# A nanobody on the helices and loops of YbaQ

The surface this nanobody covers is a nonpolar patch, built from helices and their connecting loops and bordered by charged side chains. It belongs to the putative HTH-type transcriptional regulator YbaQ from Acetobacteraceae, and the sequence here may be one domain of that protein.

Target: MPRDRHRCPTHPGELLRLDVIPAGFKETSEIAQAPGISCPHLHEILATRKPITPELAERLGQLLGNGPDLWIRMQAAHDDWQAAHPGIP

Starting nanobody: QVQLVESGGGLVQAGGSLRLSCAASGFSHHDYFLYWYRQAPGKEREWVAAINDYESQTEYADSVKGRFTISRDNAKNTVYLQMNSLKPEDTAVYYCYVLTEEHYWGQGTQVTVSA

Predicted structure:
């Protein structure tokens, strides 16, 4: 898997957009309401343009029942990769 | 190292039942969502069911609601898909899937439902 070490780790907003929301765990409006963010802000997260902050991770973990740690780990891995590869959008 | 291994597929007549298993190993925590997807010949892969770890929350595609049940045995690190009242349109390769920092797919198990 030579290219795997250069692959950008999945942004946690993609987990929401591609898996959690389509599976019906929660609607987009419900996800925005629980952490108290606007729907436009949530759409920026789903588009991977804004991060899931630790505060948001806590609220998502409570809402979705899996705790905050997955959200925090995914965002951190994504951010670390971005910092190591500047100039890749 | 993370692995997902499906089993329990086979040939069954319409109206019958099968139980699929997804054995998960190498995960450090149980905070992942686990999904079943299926892909019929000539069709796109589609989501079937999902389960979280902490609250036993389950969700199902409309086409399988009431017939399929997803469950989890944490002692065995195994997720099950109980499939009842099977129909020919349920014929597909069934995959278990986990997304964390990486995408993890099993190799799939074939389910064939004859009329």
């Amino acid at each position: 898997m030579p290219r795997d070490r250069h692959r950008c780790p999945t942004h946690p907003g993609e987990l929401l957009r591609l898996d959690v929301i389509p599976a019906g765990f929660k609607e987009t409006s419900e996800i925005a309401q629980a952490p108290g963010i606007s729907c436009p802000h949530l759409h920026e997260i789903l588009a991977t343009r804004k991060p899931i902050t630790p505060e948001l991770a806590e609220r998502l973990g409570q809402l979705l029942g899996n705790g905050p740690d997955l959200w925090i780990r995914m965002q951190a891995a994504h951010d670390d990769w971005q910092a190591a590869h500047p100039g890749i959008p | 190292q993370v692995q997902l291994v499906e089993s329990g597929g086979g040939l069954v007549q319409a109206g019958g039942s099968l139980r699929l298993s997804c054995a998960a190993s190498g995960f450090s925590h149980h905070d992942y969502f686990l999904y079943w997807y299926r892909q019929a010949p000539g069709k796109e892969r589609e989501w079937v069911a999902a389960i979280n770890d902490y609250e036993s929350q389950t969700e199902y595609a409309d086409s399988v609601k009431g017939r399929f049940t997803i469950s989890r045995d944490n002692a065995k690190n195994t997720v099950y898909l109980q499939m009842n009242s099977l129909k020919p349109e349920d014929t597909a390769v069934y995959y278990c899937y986990v997304l964390t920092e990486e995408h993890y797919w099993g190799q799939g198990t074939q389910v064939t439902v004859s009329a």

Numbering runs sequentially along each chain, without an antibody scheme. Every structure and binding outcome below is predicted, and none is measured.

The patch includes target L15, V20, F25, L64, L70 and W71, with D19 and R73 on its border. The binder meets it with its three CDR loops and a little framework. Mutations are always in the binder, and each mutant is built on and compared with the template, the best design so far.

## CDR1 and CDR2 along the target's L64–R73 stretch

We begin with D31->S/Y32->F, both in CDR1. D31 forms a salt bridge with target R73, hydrogen bonds to target N66 and L70, and packs against L70, which Y32 only grazes. With this pair in place, the model suggests that the binder holds the target worse. No reliable pose emerges, so new contacts cannot be read. Losing the charge opposite R73 is a likely cost, and the template stays.

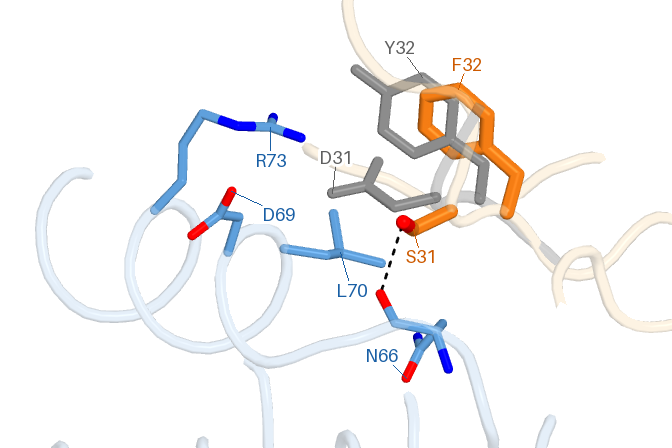
D31->S/Y32->F near target N66, L70 and R73, with old side chains gray, new ones orange and target residues blue. Throughout, dashed lines are the polar contacts of just the one model drawn; some don't hold up in repeat predictions, and the text doesn't count them.

Next is H29->Y/F33->I/N52->E. In CDR1, H29 rests on target R73 and F33 nestles among target V20, F25, L64, N66 and W71. N52 in CDR2 hydrogen bonds to the target's L64 backbone. If we introduce all three, we expect looser binding. The pose is uncertain, but isoleucine may underfill the ring's space, and glutamate may sit badly beside a backbone carbonyl.

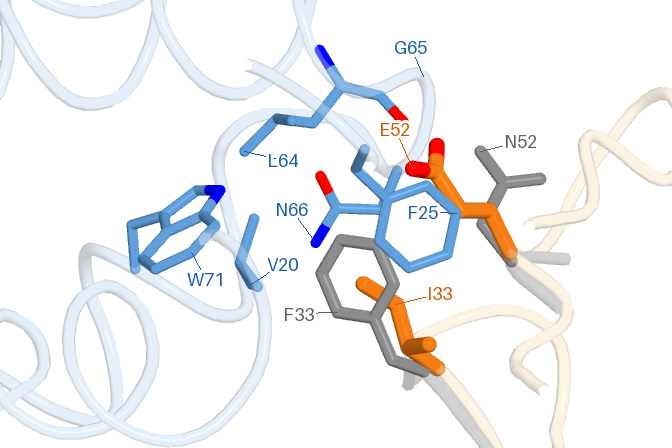
F33->I/N52->E laid onto the template's pose, near target V20, F25, L64 and W71.

H29->S/Y54->S/T100->S shrinks one residue in each CDR. H29 lies against target R73, Y54 against target G65, N66 and G67, and T100 against target L70. In the computational screen, this mutant is predicted to strengthen binding. The serines only brush the target, while binder Y35 gains packing on target F25. Less bulk may let the binder settle more comfortably, though no one serine can take the credit. All three enter the template.

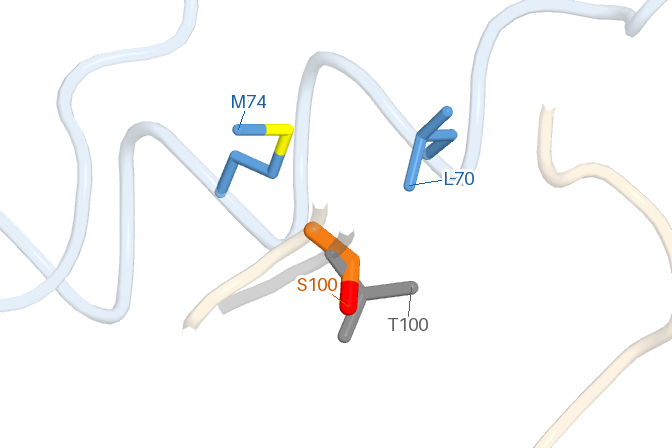
T100->S beside target L70 and M74.

## Opposite target R73 and F25

S28->T/Q57->K alters a CDR1 serine that hydrogen bonds to target R73 and a CDR2 glutamine that packs on target F25. The takeaway is that predicted binding deteriorates sharply, with no dependable pose. Threonine's extra methyl might disturb the hydrogen bond, and lysine brings positive charge near target K26, but this pair cannot tell us whether either matters.

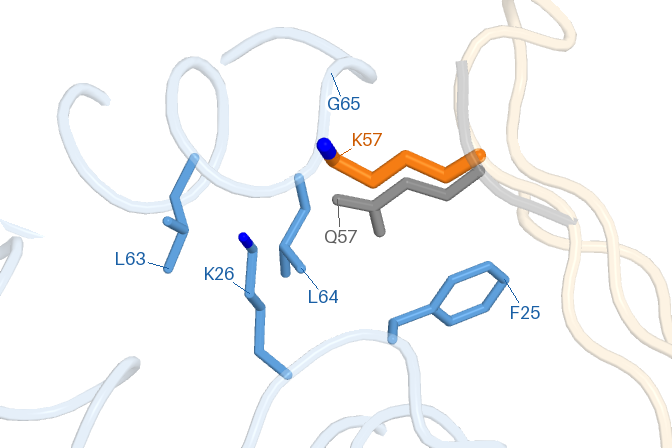
Q57->K near target F25, K26 and L64.

In S29->D/Q57->R, the outgoing S29 skims target R73, and Q57 again gives up its place on target F25. With these mutations, the binder is modelled to bind far worse. An aspartate near R73 looks attractive on paper, yet the complex is too uncertain to show a salt bridge or reveal which change hurts.

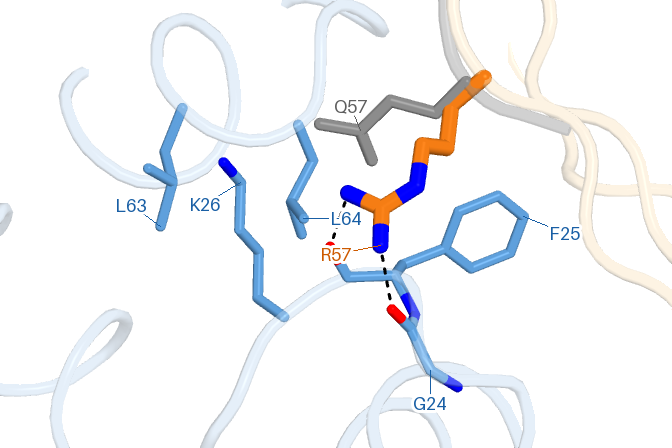
Q57->R near target G24, F25 and K26.

D31->G/N52->V replaces two polar residues: D31, the partner of target R73, and N52, which bonds to the target's L64 backbone. If we make both changes, we expect much looser binding. G31 keeps only the backbone hydrogen bond to target N66, and V52 trades its hydrogen bond for packing on target F25 and N66. Binder S29 and Q57 find new hydrogen bonds, but these apparently cannot replace the original polar anchors.

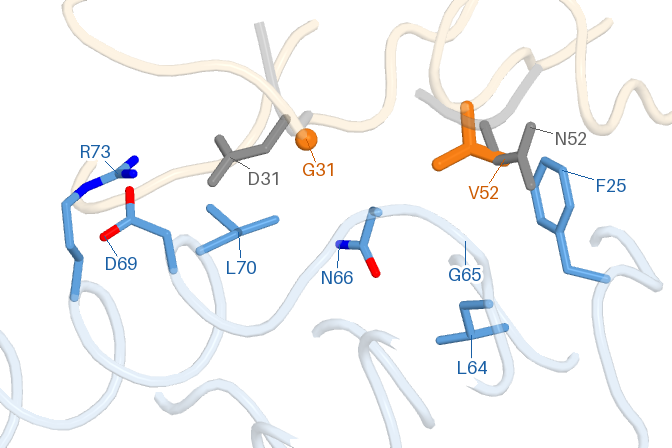
D31->G/N52->V among target F25, L64, N66, L70 and R73.

S29->D/D31->F moves an acid along CDR1, from position 31, where it pairs with target R73, to position 29, which hardly reaches that arginine. The screen predicts greatly weakened binding and cannot place the binder with confidence. Phenylalanine can supply neither D31's charge nor its side-chain hydrogen bond, and an acid two positions away seems to be no substitute.

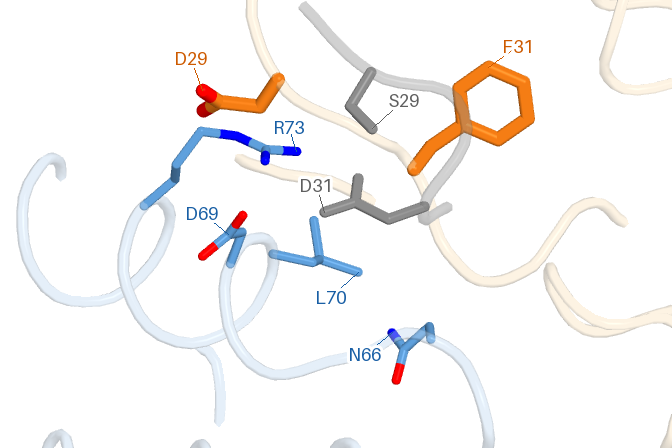
S29->D/D31->F laid onto the template's pose, near target N66, D69, L70 and R73.

D31->N/Q57->Y keeps the shape of the residue facing target R73 while removing its charge, and puts a ring where Q57 meets target F25. Here, computed binding falls steeply and the pose is unresolved. This hints that shape alone is not enough at position 31, although the tyrosine could also be responsible. Our template is still the triple-serine design.

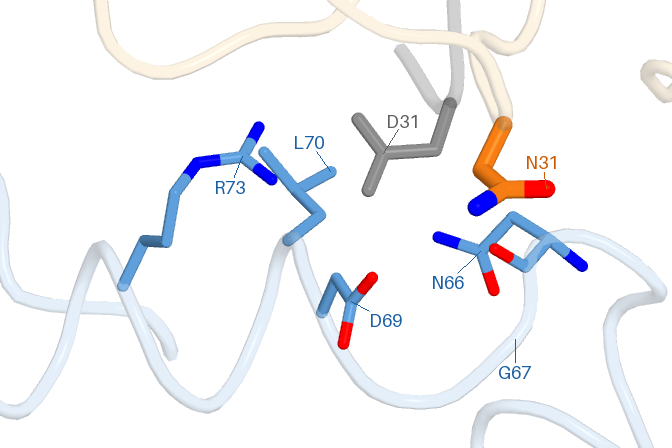
D31->N near target N66, L70 and R73.

## CDR3 at target T10, and the CDR2 side of the patch

S54->W/E101->Q changes S54, in faint contact with target G65, and E101 in CDR3, which forms a salt bridge with target R73 and holds target T10 through backbone hydrogen bonds. With both in place, the prediction is a far poorer binder, without a trustworthy pose. Glutamine could keep the backbone bonds but not the salt bridge, and tryptophan may crowd position 54.

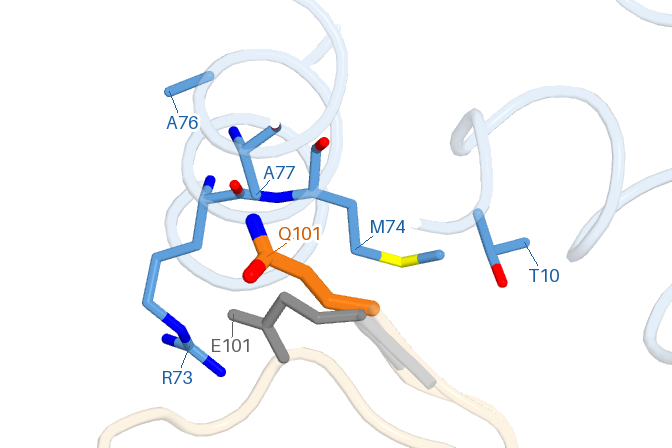
E101->Q laid onto the template's pose, near target T10, R73 and M74.

N52->H/S100->R enlarges the asparagine bonded to the target's L64 backbone and a serine that lightly touches target T10, L70 and M74. If we introduce this pair, the expected result is much looser binding. No clear pose forms. Histidine may not reproduce asparagine's hydrogen-bond geometry, and arginine may be too large where a serine sat.

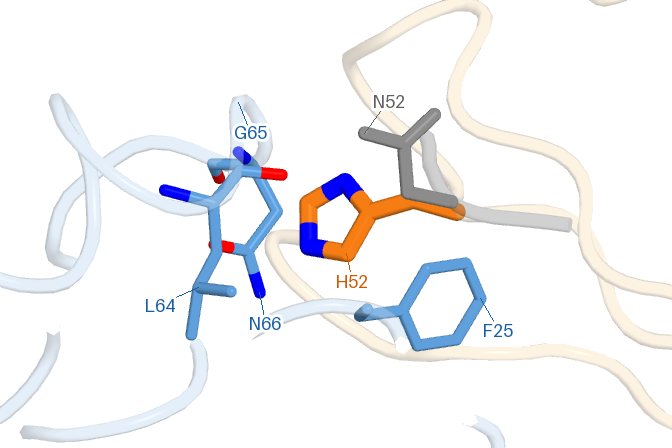
N52->H laid onto the template's pose, near target F25, L64 and N66.

N52->I/D53->M makes two CDR2 neighbors nonpolar, removing N52's bond to the target's L64 backbone and the aspartate that packs on target N66. In the screen, these mutations are predicted to weaken binding. I52 packs on target F25 and L64, while M53 finds no lasting partner. Hydrogen bonds appear elsewhere, including binder Y37 to target D19, but binder Y35 leaves target F25. The added packing probably does not repay the lost contacts.

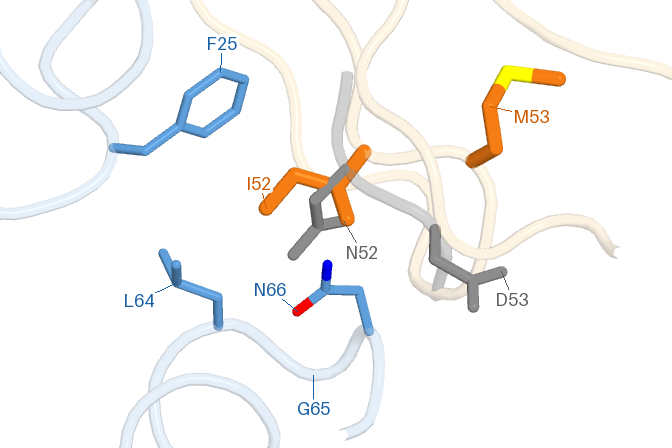
N52->I/D53->M beside target F25, L64, G65 and N66.

F33->L/S54->N changes the center and the edge together. F33 now contacts target L15, V20, F25, L64, N66, L70 and W71, whereas S54 just grazes target G65. The takeaway is a large drop in predicted binding, with no settled pose. As with isoleucine earlier, a smaller aliphatic side chain may fail to fill this pocket, though N54 could contribute.

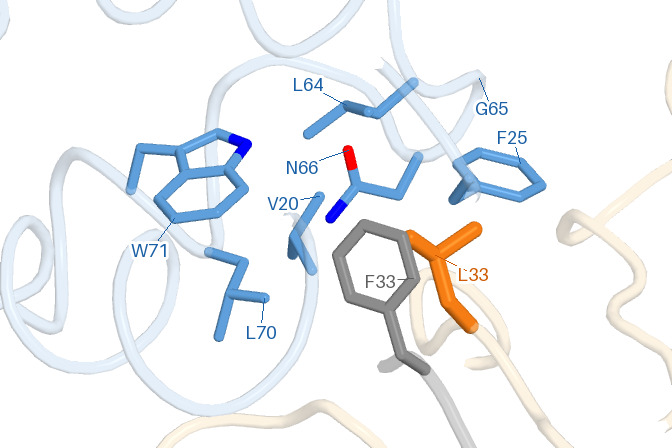
F33->L among target V20, F25, L64, L70 and W71.

S28->T/S54->F/E101->V alters both S28's hydrogen bond and E101's salt bridge to target R73, along with the serine skimming target G65. Carrying these three, the binder is expected to bind far worse, and its placement is uncertain. Valine cannot pair with an arginine, and a ring at position 54 restores bulk, so there are several possible causes.

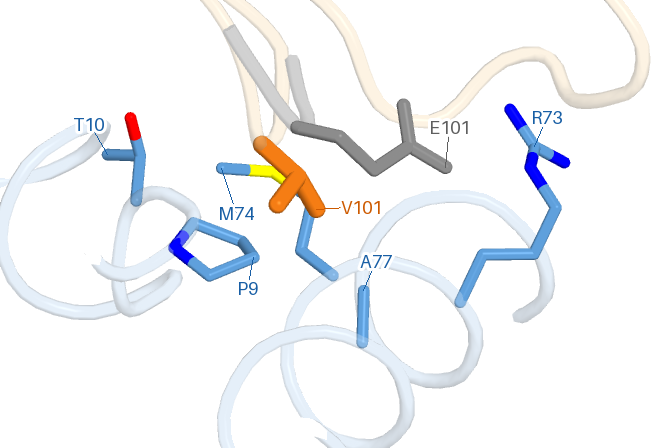
E101->V laid onto the template's pose, near target T10, R73 and M74.

Y32->G/D53->N/E59->Y involves Y32, which brushes target L70, D53, which rests on target N66, and E59 in CDR2, which lies across target A23, G24 and F25. If we combine them, we expect binding to loosen greatly. There is no reliable pose to inspect. Glycine may make CDR1 too flexible, or tyrosine may fit poorly against the target's loop.

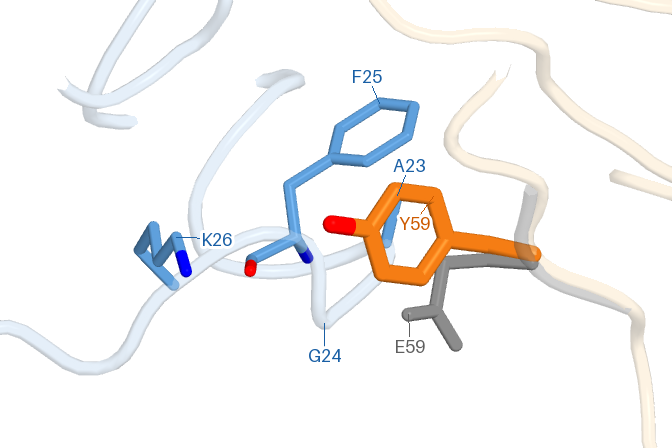
E59->Y laid onto the template's pose, near target A23, G24 and F25.

Y32->F/I51->F changes two residues with only marginal contacts, Y32 to target L70 and I51 in CDR2 to target F25. The screen predicts much weaker binding, again without a credible pose. The contacts do not explain this, though I51 usually points into a nanobody's core, where a ring could distort CDR2. The triple-serine design remains the template.

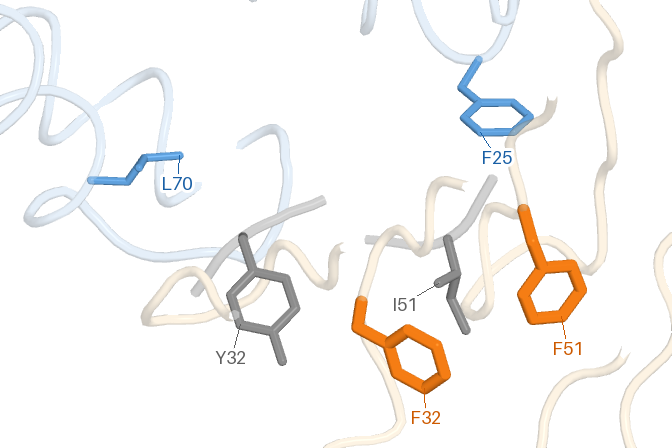
Y32->F/I51->F near target F25 and L70.

## CDR2 and CDR3 at the charged border

Q57->K/L99->P replaces the glutamine on target F25 and a CDR3 leucine that packs on target T10 and L15. The takeaway this time is that predicted binding improves. P99 packs on target L15 and D19, and binder Y35 gains a hydrogen bond to the D19 backbone. K57 lies on target F25 and L64, despite the like charge of target K26 nearby.

Proline may stiffen CDR3 in a useful shape. Since Q57->K also appeared in a losing mutant, P99 is the likelier contributor, but it is never tested alone. Both mutations join the template.

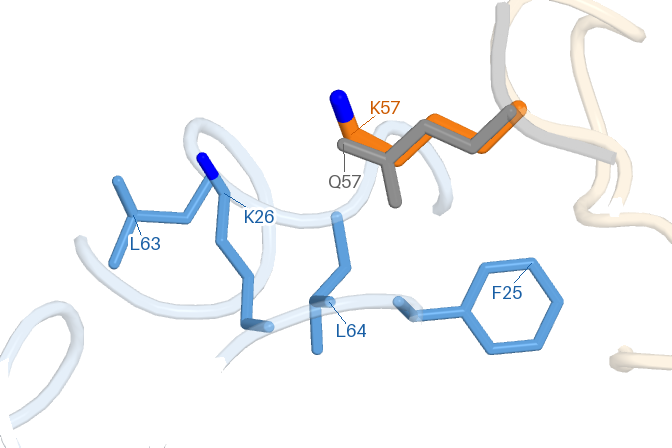
Q57->K beside target F25, K26 and L64.

K57->E/H103->R reverses the charge next to target F25 and K26 and replaces a CDR3 histidine that hydrogen bonds to target T10. With these in place, the binder is modelled to bind better. E57 stays on F25 and forms a salt bridge with K26, while R103 bridges to target E14 and D19. Binder Y97 gains a hydrogen bond to D19, although binder E101 and E102 lose bonds to target R7. Matching charges on both sides of the patch probably explains the gain, and both mutations are carried forward.

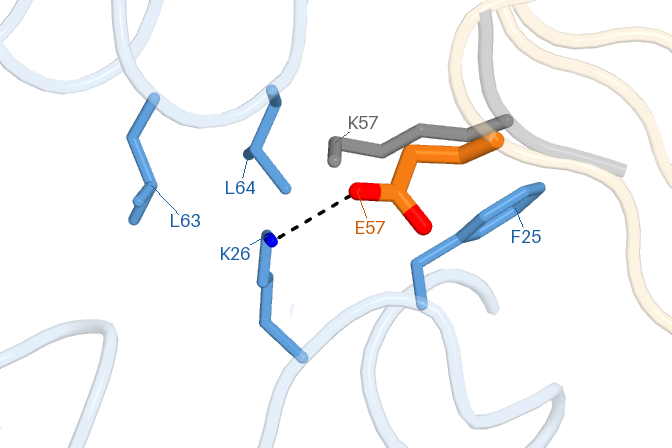
K57->E beside target F25 and K26.

S56->G/E102->D changes a CDR2 serine with no steady target contact and a CDR3 glutamate that just reaches target R7. If we introduce them, we expect looser binding. G56 remains out of contact, and D102 forms a salt bridge with target R3. However, binder F33 loses target L15, binder D53 loses its backbone bond to target N66, and binder E101 packs less on target R73. A peripheral salt bridge seems not to offset these central losses, so the template is unchanged.

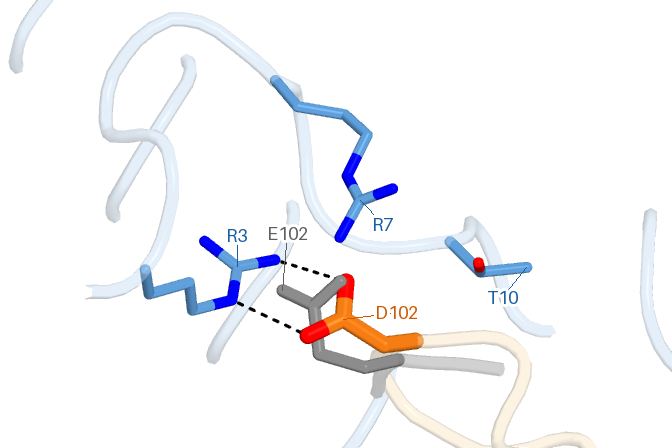
E102->D near target R3, R7 and T10.

## What this target wants

The best design carries H29->S/Y54->S/Q57->E/L99->P/T100->S/H103->R. It has a confidently modelled interface and is predicted to bind far better than the starting nanobody.

Final nanobody: QVQLVESGGGLVQAGGSLRLSCAASGFSSHDYFLYWYRQAPGKEREWVAAINDSESETEYADSVKGRFTISRDNAKNTVYLQMNSLKPEDTAVYYCYVPSEERYWGQGTQVTVSA

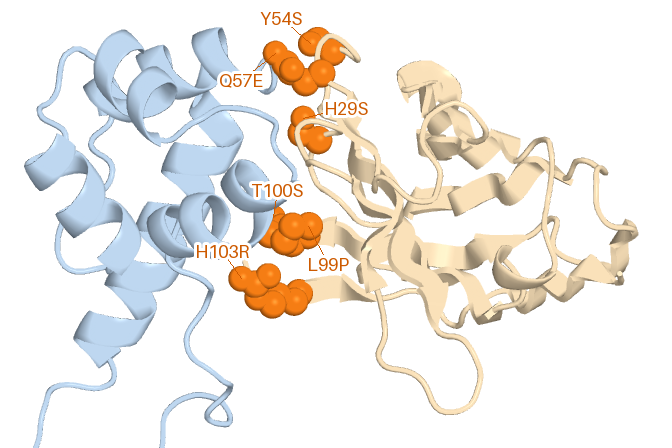
The final complex, with the target pale blue, the binder pale orange and side chains that differ from the start as orange spheres.

Every mutant combines changes, so preferences at single positions are inferences. At the center, the predictions favor an aromatic F33 in the target's nonpolar pocket, with binder Y35 and P99 packing around target D19. They favor keeping the small, polar N52 and D53 against the target's L64–N66 loop, and the backbone of binder S100 and E101 against target T10.

Around that center, they favor complementary charges: binder D31 and E101 for target R73, binder E57 for target K26, and binder R103 for target E14 and D19. Small serines appear to suit binder positions 29, 54 and 100.

The predictions argue against removing either acid that faces target R73, shrinking F33, replacing N52, adding bulk at binder positions 54 or 100, or gaining an outlying contact at the expense of the central ones.